Nanobody substitutions against a BolA/IbaG family protein

The target is a BolA/IbaG family iron-sulfur metabolism protein from Gammaproteobacteria.

Target sequence: MNKEHIQTIIQNALSDARLEFIGDDCNLQLRIISDSFEGMPMVKRHKIILNMLSESFQSGELHALSLKTQTKAENS

Starting nanobody, numbered sequentially along the chain: QVQLQESGGGLVQPGGSLRLSCAASGTGLISPLAGWYRQAPGKERELVASINKYKDTVYAESVEGRFTISRDNVKNTLYLQMNSLKPEDTAMYYCRDFSTDSWGQGTQVTVSS

Backbone model:
């Protein structure tokens, strides 16, 4: 898995996003903090992110991923 | 940097249709992720629809099946086709470019009999 590539994909779309990669390749959680999530229910946030990563799943760069999405206010 | 201008709002009867447009200018193509938000009086701004550069879409549950977001990368324009409009769709509608965190000035949609 290329963490820098995944980070570039997400940050190109959500310029204020901060990413935290938690766990290992078998049990990876990606925590994303962005105020772009304001006005979005969690299920919509996750669908938007997973759509960005669809090519990474198809190529085998990503196998499994759990998401945690927060605004800056939710992160406090 | 992107500059955004919405158009196409207006007054329409329940069951009617409107097509919103968002013209983007400045530094080239619409971003990898763009969308429409709306804000009704006394409510927080909410996502209506988003579209990415691959044309994958996400819709709010309240509009799914009635609204269609699209983009024209040649014209650098974002659209929202709104069908089967209801009074609860009354709001100021805003175009957003997520990568530059840019917002349009808004266009009013009013659905009233």
């Amino acid at each position: 898995m290329n963490k820098e590539h995944i980070q570039t994909i997400i940050q190109n779309a959500l310029s204020d996003a901060r990413l935290e990669f938690i766990g290992d390749d078998c049990n990876l959680q990606l925590r994303i903090i962005s105020d772009s999530f304001e006005g979005m229910p969690m299920v919509k946030r996750h669908k938007i992110i997973l759509n960005m990563l669809s090519e990474s799943f198809q190529s085998g760069e990503l196998h499994a991923l759990s998401l945690k999405t927060q605004t800056k206010a939710e992160n406090s | 940097q992107v500059q955004l201008q919405e158009s196409g709002g207006g007054l329409v009867q329940p069951g009617g249709s409107l097509r919103l447009s968002c013209a983007a200018s400045g530094t080239g193509l619409i971003s990898p992720l763009a969308g429409w938000y709306r804000q009704a009086p006394g409510k927080e701004r909410e996502l209506v629809a988003s579209i990415n550069k691959y044309k994958d879409t996400v819709y709010a549950e309240s509009v799914e099946g009635r609204f269609t977001i699209s983009r024209d990368n040649v014209k650098n324009t974002l659209y929202l086709q709104m069908n089967s409009l209801k009074p609860e769709d009354t709001a100021m509608y805003y175009c957003r470019d997520f990568s530059t965190d840019s917002w349009g000035q808004g266009t009013q949609v009013t659905v009233s009999s």

All structures and effects on binding described here are computed predictions, not laboratory measurements.

Trial 1. Q: What does N52Y, in the nanobody's CDR2, do to the starting design? A: The modelled interaction gets stronger. Asn52 only grazes target Asn51 and Met52, whereas Tyr52 packs against both, probably because its ring reaches farther across this helix. Elsewhere, binder Ser31 and Arg96 gain hydrogen bonds to the target backbone, while binder Tyr54 loses one to target Glu55. This variant becomes the working design.

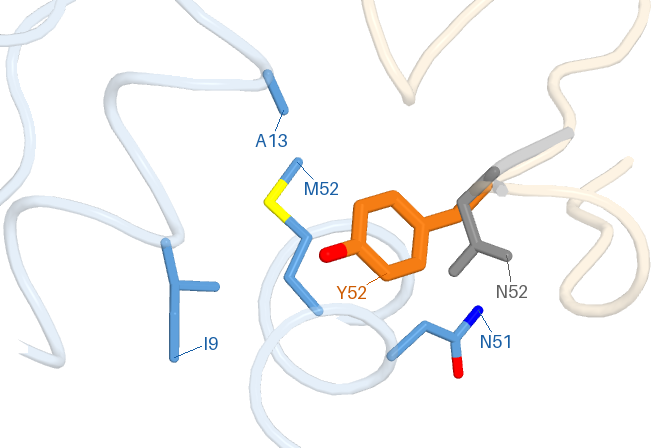
N52Y beside target Ile9, Ala13, Asn51 and Met52, with the old side chain gray, the new one orange and target residues blue. These views use one predicted model apiece and draw its polar contacts as dashes; a bond that most other predictions lack is treated as absent in the text.

Trial 2. Q: How does the working design respond to L33E in CDR1? A: With a large predicted loss. Leu33 rests against target Ile48, and the glutamate variant cannot be placed reliably on the target. Burying a charge against a hydrophobic side chain is the likely cost, and Leu33 stays.

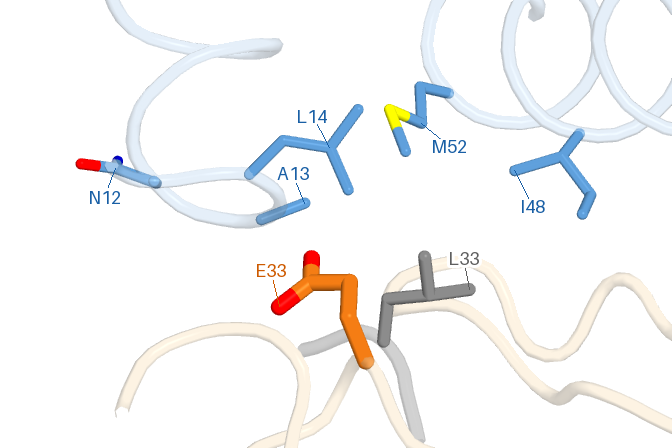
L33E overlaid on the earlier pose, near target Ala13, Leu14, Ile48 and Met52.

Trial 3. Q: What follows from P32V in CDR1 with S99K and D101N in CDR3? A: A predicted gain, and all three are carried forward. Lys99 keeps serine's backbone hydrogen bond to target Ser15, bonds backbone to backbone with Ala13, and adds packing and a hydrogen bond at Asn12. Val32 touches target Ala13, where proline also touches Asn12, and binder position 101 has no lasting contact either way. Lysine's reach may help, but the substitutions are not separated here.

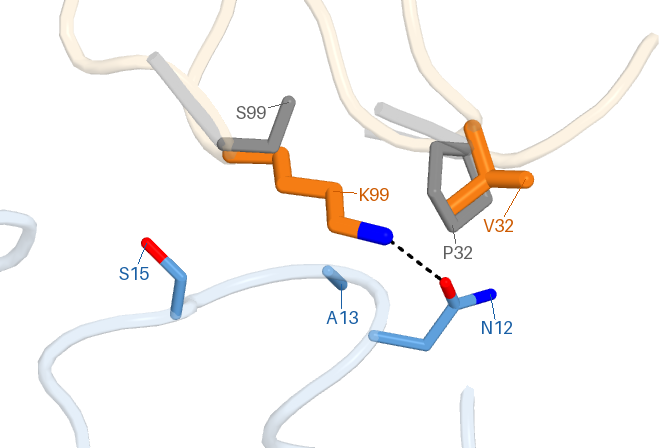
S99K and P32V with target Asn12, Ala13 and Ser15.

Trial 4. Q: How do Y52G and D56F in CDR2 fare alongside F98Y in CDR3? A: The variant is a far poorer predicted binder and is set aside. In the working design, Tyr52 and Asp56 meet target Asn51, while Phe98 lies against target Leu14, Ser36 and Met40. No dependable pose emerges after the changes, so the blame cannot be divided.

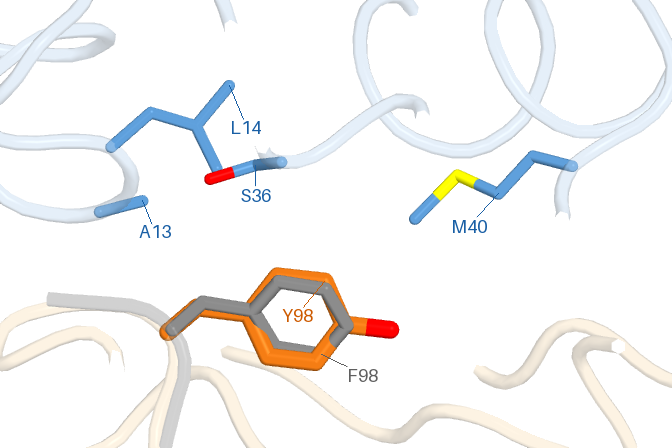
F98Y superimposed on the earlier pose, with target Ala13, Leu14, Ser36 and Met40.

Trial 5. Q: What happens when CDR2 takes D56Y, V58F and Y59D? A: The modelled interaction gets weaker, so none is kept. Tyr56 adds contacts with target Ser54 and Glu55, but Phe58 lacks valine's packing on target Ile48, and Asp59 lacks tyrosine's backbone hydrogen bond to target Lys44. Framework Leu47 also loses its bond to target Gly39. These losses seem to outweigh the additions, which include a salt bridge from binder Glu46 to target Lys44.

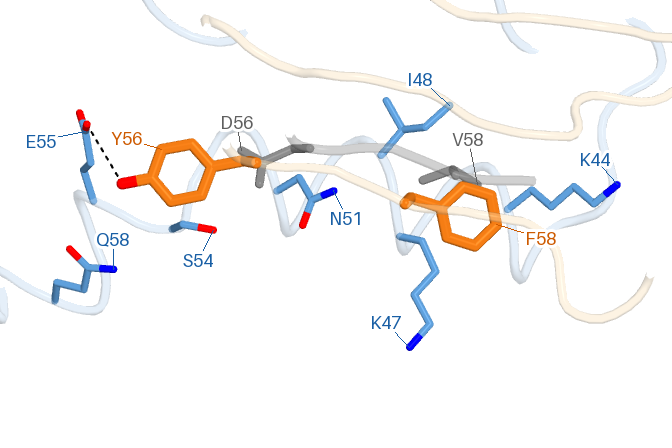
V58F and D56Y with target Lys44, Lys47, Ile48, Asn51, Ser54 and Glu55.

Trial 6. Q: What is the effect of S50L in CDR2? A: It is predicted to be deleterious. Ser50 only brushes target Ile48, while leucine packs against both Ile48 and Met40. However, binder Lys99 loses its backbone hydrogen bond with target Ala13, suggesting that the added bulk shifts how the nanobody sits. Ser50 is retained.

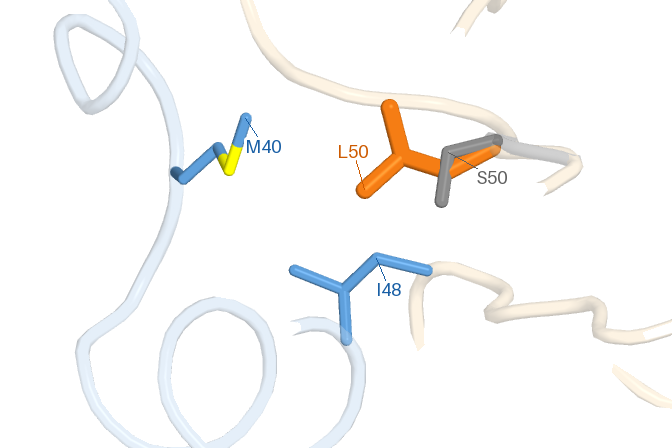
S50L with target Met40 and Ile48.

Trial 7. Q: How does V58Y in CDR2 compare with the working design? A: Predicted binding is much weaker, and Val58 remains. Valine fits among target Lys44, Lys47 and Ile48, whereas the tyrosine variant finds no convincing placement. Its ring is plausibly too large for this spot on the helix.

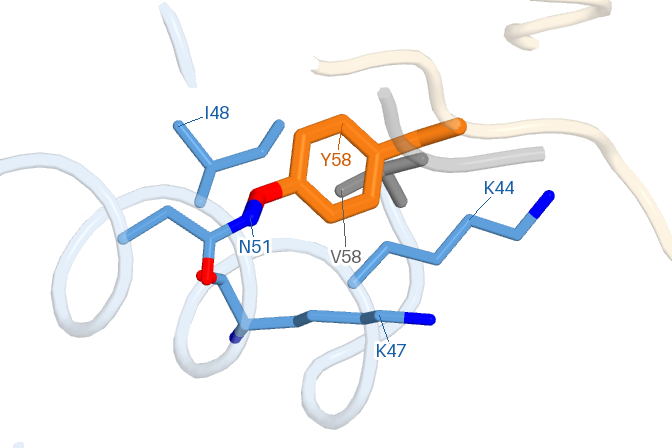
V58Y with target Lys44, Lys47, Ile48 and Asn51.

Trial 8. Q: What comes of Y52F, which removes a hydroxyl from CDR2? A: A predicted loss. Phe52 still lies against target Met52 but no longer against Asn51. The hydroxyl may help the ring span a patch that is partly polar and partly hydrophobic. The working design keeps Tyr52.

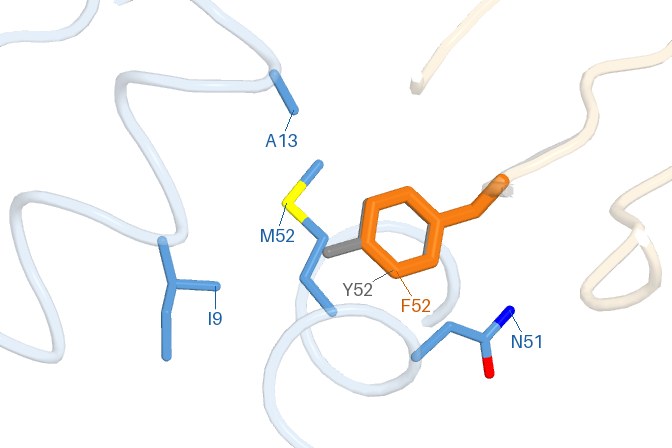
Y52F with target Ile9, Ala13, Asn51 and Met52.

Trial 9. Q: What does K99M do in CDR3? A: It makes a poorer predicted binder. Met99 preserves the packing on target Asn12 and the backbone hydrogen bonds to Ala13 and Ser15, but the hydrogen bond to Asn12 disappears. Lysine's polar tip therefore seems to matter beyond its length, and Lys99 stays.

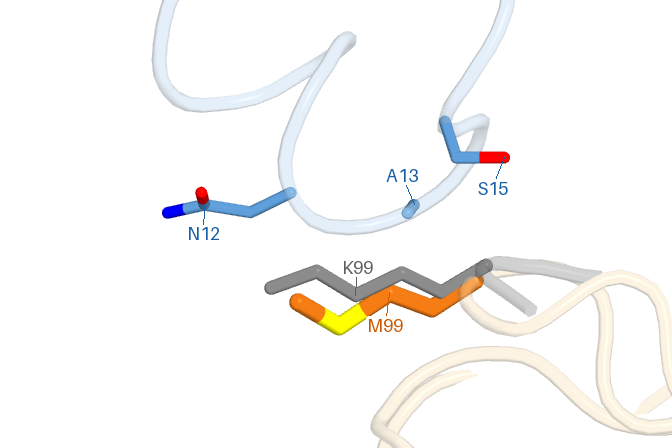
K99M with target Asn12, Ala13 and Ser15.

Trial 10. Q: What results from L33W, Y52F and F98Y, one in each CDR? A: The modelled interaction gets far weaker, and the set is discarded. The original residues cover target Ala13, Leu14, Met40, Ile48 and Met52, among others, and the variant has no trustworthy pose. Tryptophan or the new hydroxyl at binder position 98 could crowd this surface, and Y52F is already unfavorable alone.

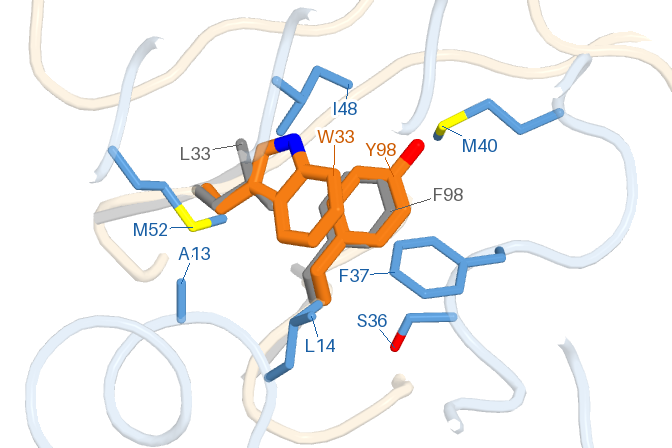
L33W and F98Y with target Ala13, Leu14, Ser36, Phe37, Met40, Ile48 and Met52.

Trial 11. Q: How do Y54N and K55D in CDR2 affect the design? A: Together they are predicted to be beneficial, and both enter the working design. Neither Tyr54 nor Lys55 holds a steady contact beforehand. Afterwards, Asn54 just skims target Asn51 and Ser54, and Asp55 still has no regular partner. The contacts do not explain this gain.

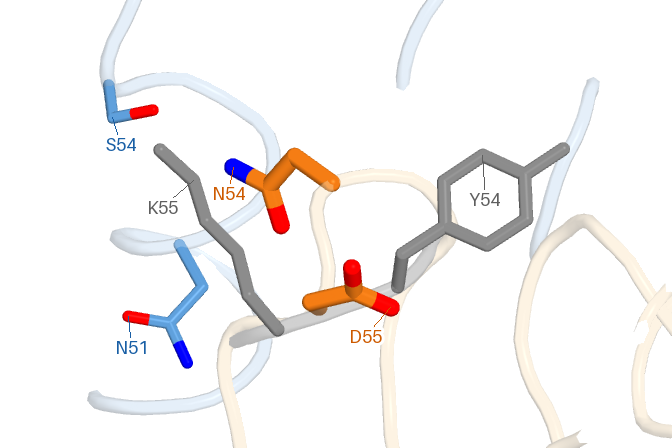
Y54N and K55D near target Asn51 and Ser54, with the old binder overlaid on the new pose.

Trial 12. Q: What is the outcome of Y52N, K53S and D56N, all in CDR2? A: Modelled binding weakens, leaving the working design unchanged. Asn52 makes only glancing contact with target Asn51 and Met52, Ser53 gives up lysine's faint touch on target Asn12, and Asn56 meets target Asn51 as aspartate does. Given trial 1, losing the tyrosine probably contributes.

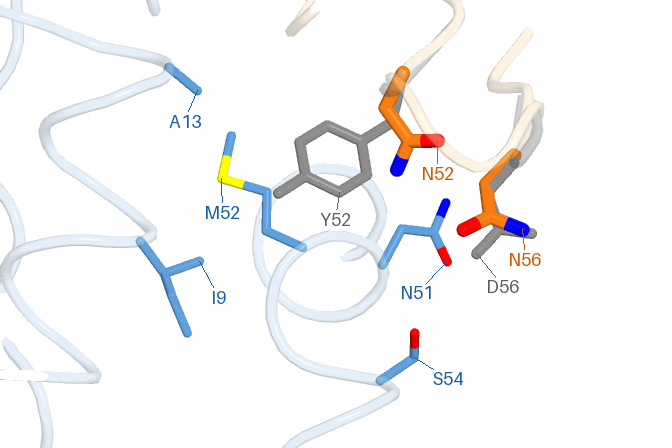
Y52N and D56N with target Ile9, Ala13, Asn51, Met52 and Ser54.

Trial 13. Q: How does Y52W in CDR2 fare with R96H and F98Q in CDR3? A: The combination brings a large predicted loss and is dropped. It replaces two well-packed rings, plus an arginine that lightly touches target Ser36, and leaves the binding geometry uncertain. Polar glutamine may suit target Leu14 and Met40 poorly, though its effect is not isolated.

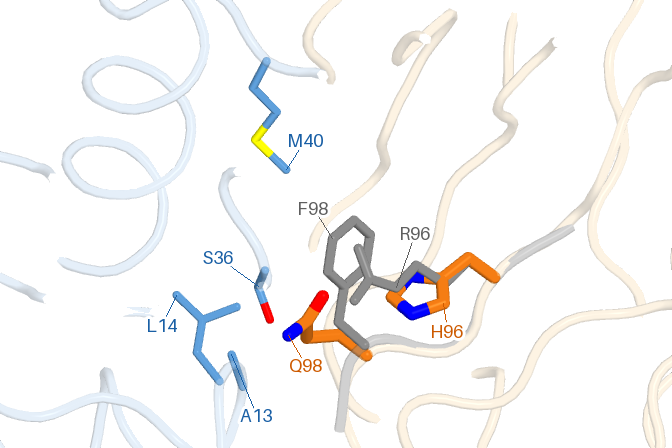
F98Q and R96H laid over the earlier pose, with target Ala13, Leu14, Ser36 and Met40.

Trial 14. Q: What does V32A change in CDR1? A: The modelled interaction gets weaker. Val32 sits against target Ala13, while Ala32 holds no steady contact, presumably because it is too short. A new hydrogen bond from binder Arg96 to the backbone of target Ser36 does not compensate, so Val32 is kept.

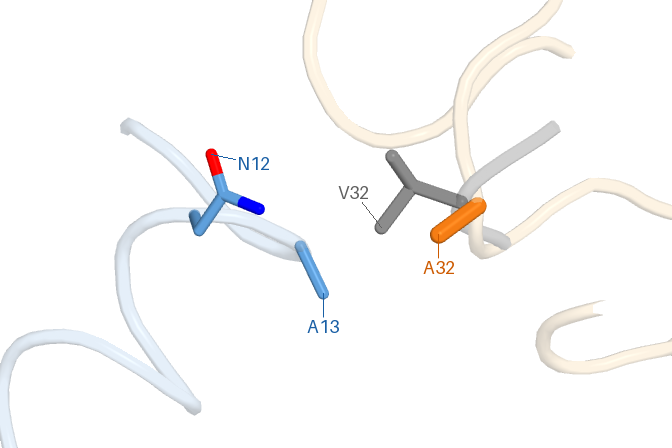
V32A with target Asn12 and Ala13.

Trial 15. Q: What happens with Y52R in CDR2? A: It is predicted to be strongly deleterious, and Tyr52 stays. Tyrosine's packing on target Asn51 and Met52 gives way to a complex that cannot be modelled with confidence. A flexible, charged side chain seems a poor substitute for a ring beside methionine.

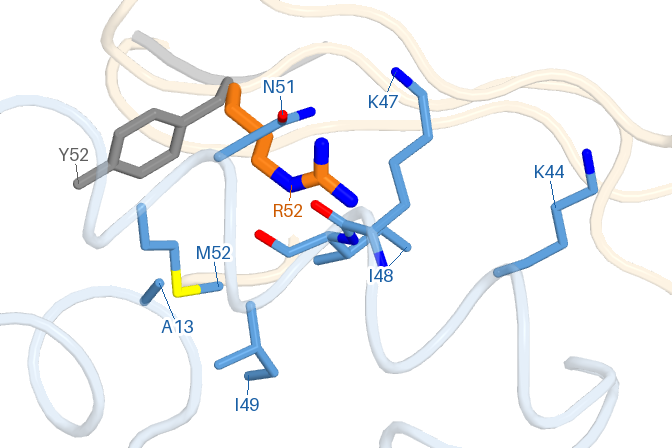
Y52R placed on the earlier pose, near target Ala13, Ile48, Asn51 and Met52.

Trial 16. Q: What do L33N in CDR1 and F98Y in CDR3 do together? A: They give a much poorer predicted binder, and neither is adopted. Leu33 contacts target Ala13 and Ile48, and Phe98 contacts target Leu14, Ser36 and Met40, but the variant has no reliable pose. Both substitutions bring polar groups to a largely hydrophobic surface, so either could be responsible.

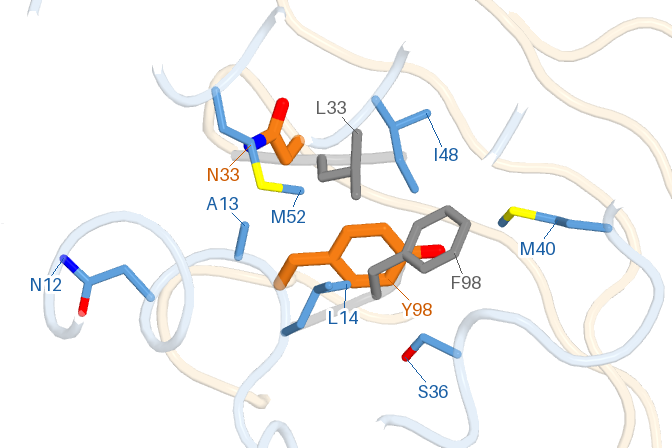
F98Y and L33N with target Ala13, Leu14, Ser36, Met40 and Ile48.

Trial 17. Q: How does the design respond to V58D in CDR2? A: With a large predicted loss, so Val58 remains. Asp58 forms salt bridges with target Lys44 and Lys47 but loses valine's contact with Ile48. Binder Leu33, Tyr52 and Asp56 also lose their packing on target Ala13, Met52 and Asn51, respectively. Pairing charges apparently cannot repay the disturbed fit.

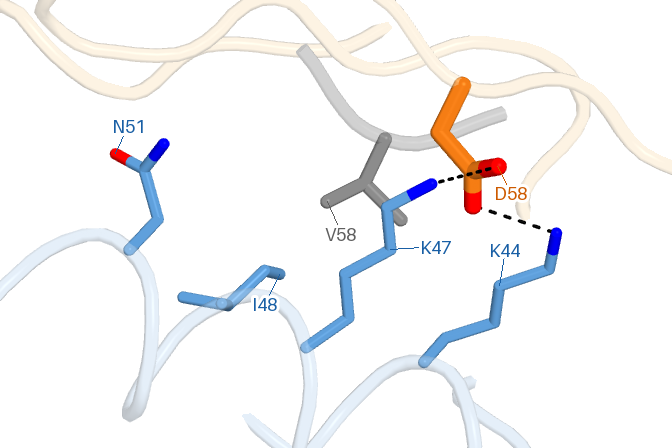
V58D with target Lys44, Lys47, Ile48 and Asn51.

Trial 18. Q: What follows from Y52F and D56N in CDR2 with N101G in CDR3? A: Predicted binding falls sharply, and the working design stands. Tyr52 and Asp56 both lean on target Asn51, Asn101 has no steady partner, and the variant's placement is unresolved. Y52F alone costs less, and the contacts do not account for the difference.

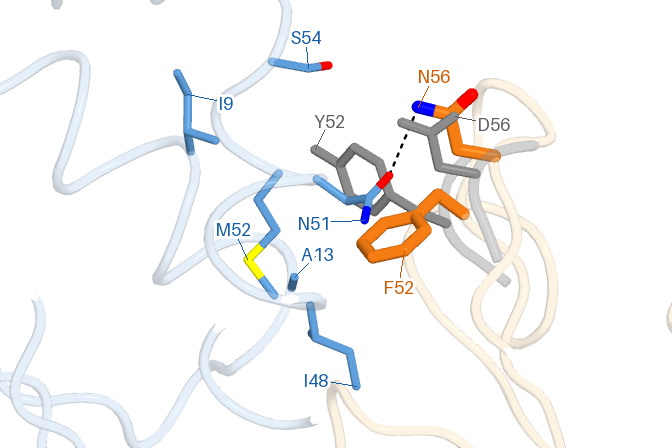
Y52F and D56N with target Ile48, Asn51, Met52 and Ser54.

Trial 19. Q: What is the effect of pairing Y52R with V58G in CDR2? A: The modelled interaction gets much weaker, and the pair is rejected. Both original side chains pack along the target helix, from Lys44 to Met52, and no credible pose is found without them. Y52R is highly unfavorable alone, so glycine's share is unknown.

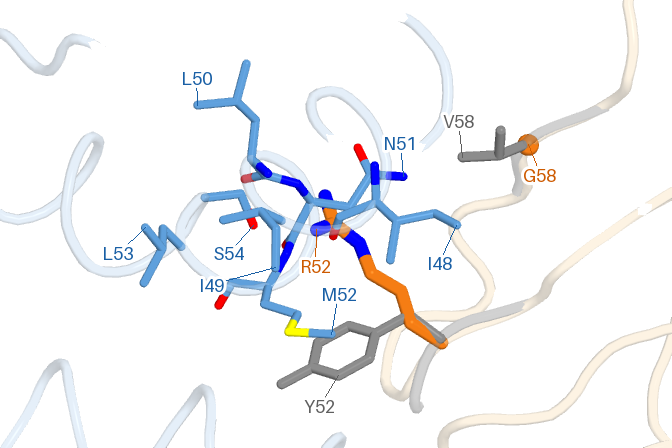
Y52R and V58G overlaid on the earlier pose, with target residues Ile48 through Ser54.

The best design overall is the working design from trial 11, carrying P32V, N52Y, Y54N, K55D, S99K and D101N. It is a far better predicted binder than the starting nanobody, and its interface is modelled with confidence.

Final sequence: QVQLQESGGGLVQPGGSLRLSCAASGTGLISVLAGWYRQAPGKERELVASIYKNDDTVYAESVEGRFTISRDNVKNTLYLQMNSLKPEDTAMYYCRDFKTNSWGQGTQVTVSS

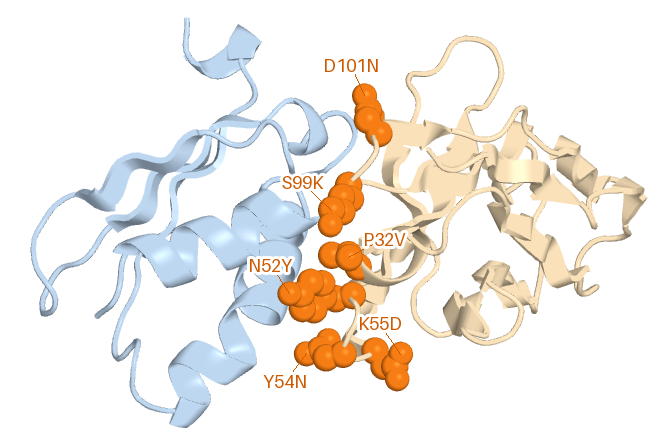
The whole final complex, with the target pale blue, the binder pale orange and side chains that differ from the start as orange spheres.

Against this target, the predictions favor closely fitting hydrophobic side chains: binder Val32 on target Ala13, binder Leu33 on target Ala13 and Ile48, and a compact binder Val58 among target Lys44, Lys47 and Ile48. Binder Phe98 covers target Leu14, Ser36 and Met40 and appears worth keeping, although it is only ever replaced alongside other substitutions.

Where the surface is more polar, they favor side chains that combine packing with a polar tip. Tyrosine at binder position 52 spans target Asn51 and Met52 and outperforms asparagine, phenylalanine and arginine. Lysine at binder position 99 supplies a hydrogen bond to target Asn12 that methionine lacks. Binder Asp56 adds packing on target Asn51, and backbone hydrogen bonds tie binder Leu47 to target Gly39, binder Tyr59 to target Lys44, and binder Lys99 to target Ala13 and Ser15.

The predictions argue against acidic residues at binder positions 33 and 58, extra bulk at 50 and 58, and trimming position 32 to alanine. They also disfavor new contacts, even salt bridges, that come at the expense of the existing packing and backbone hydrogen bonds.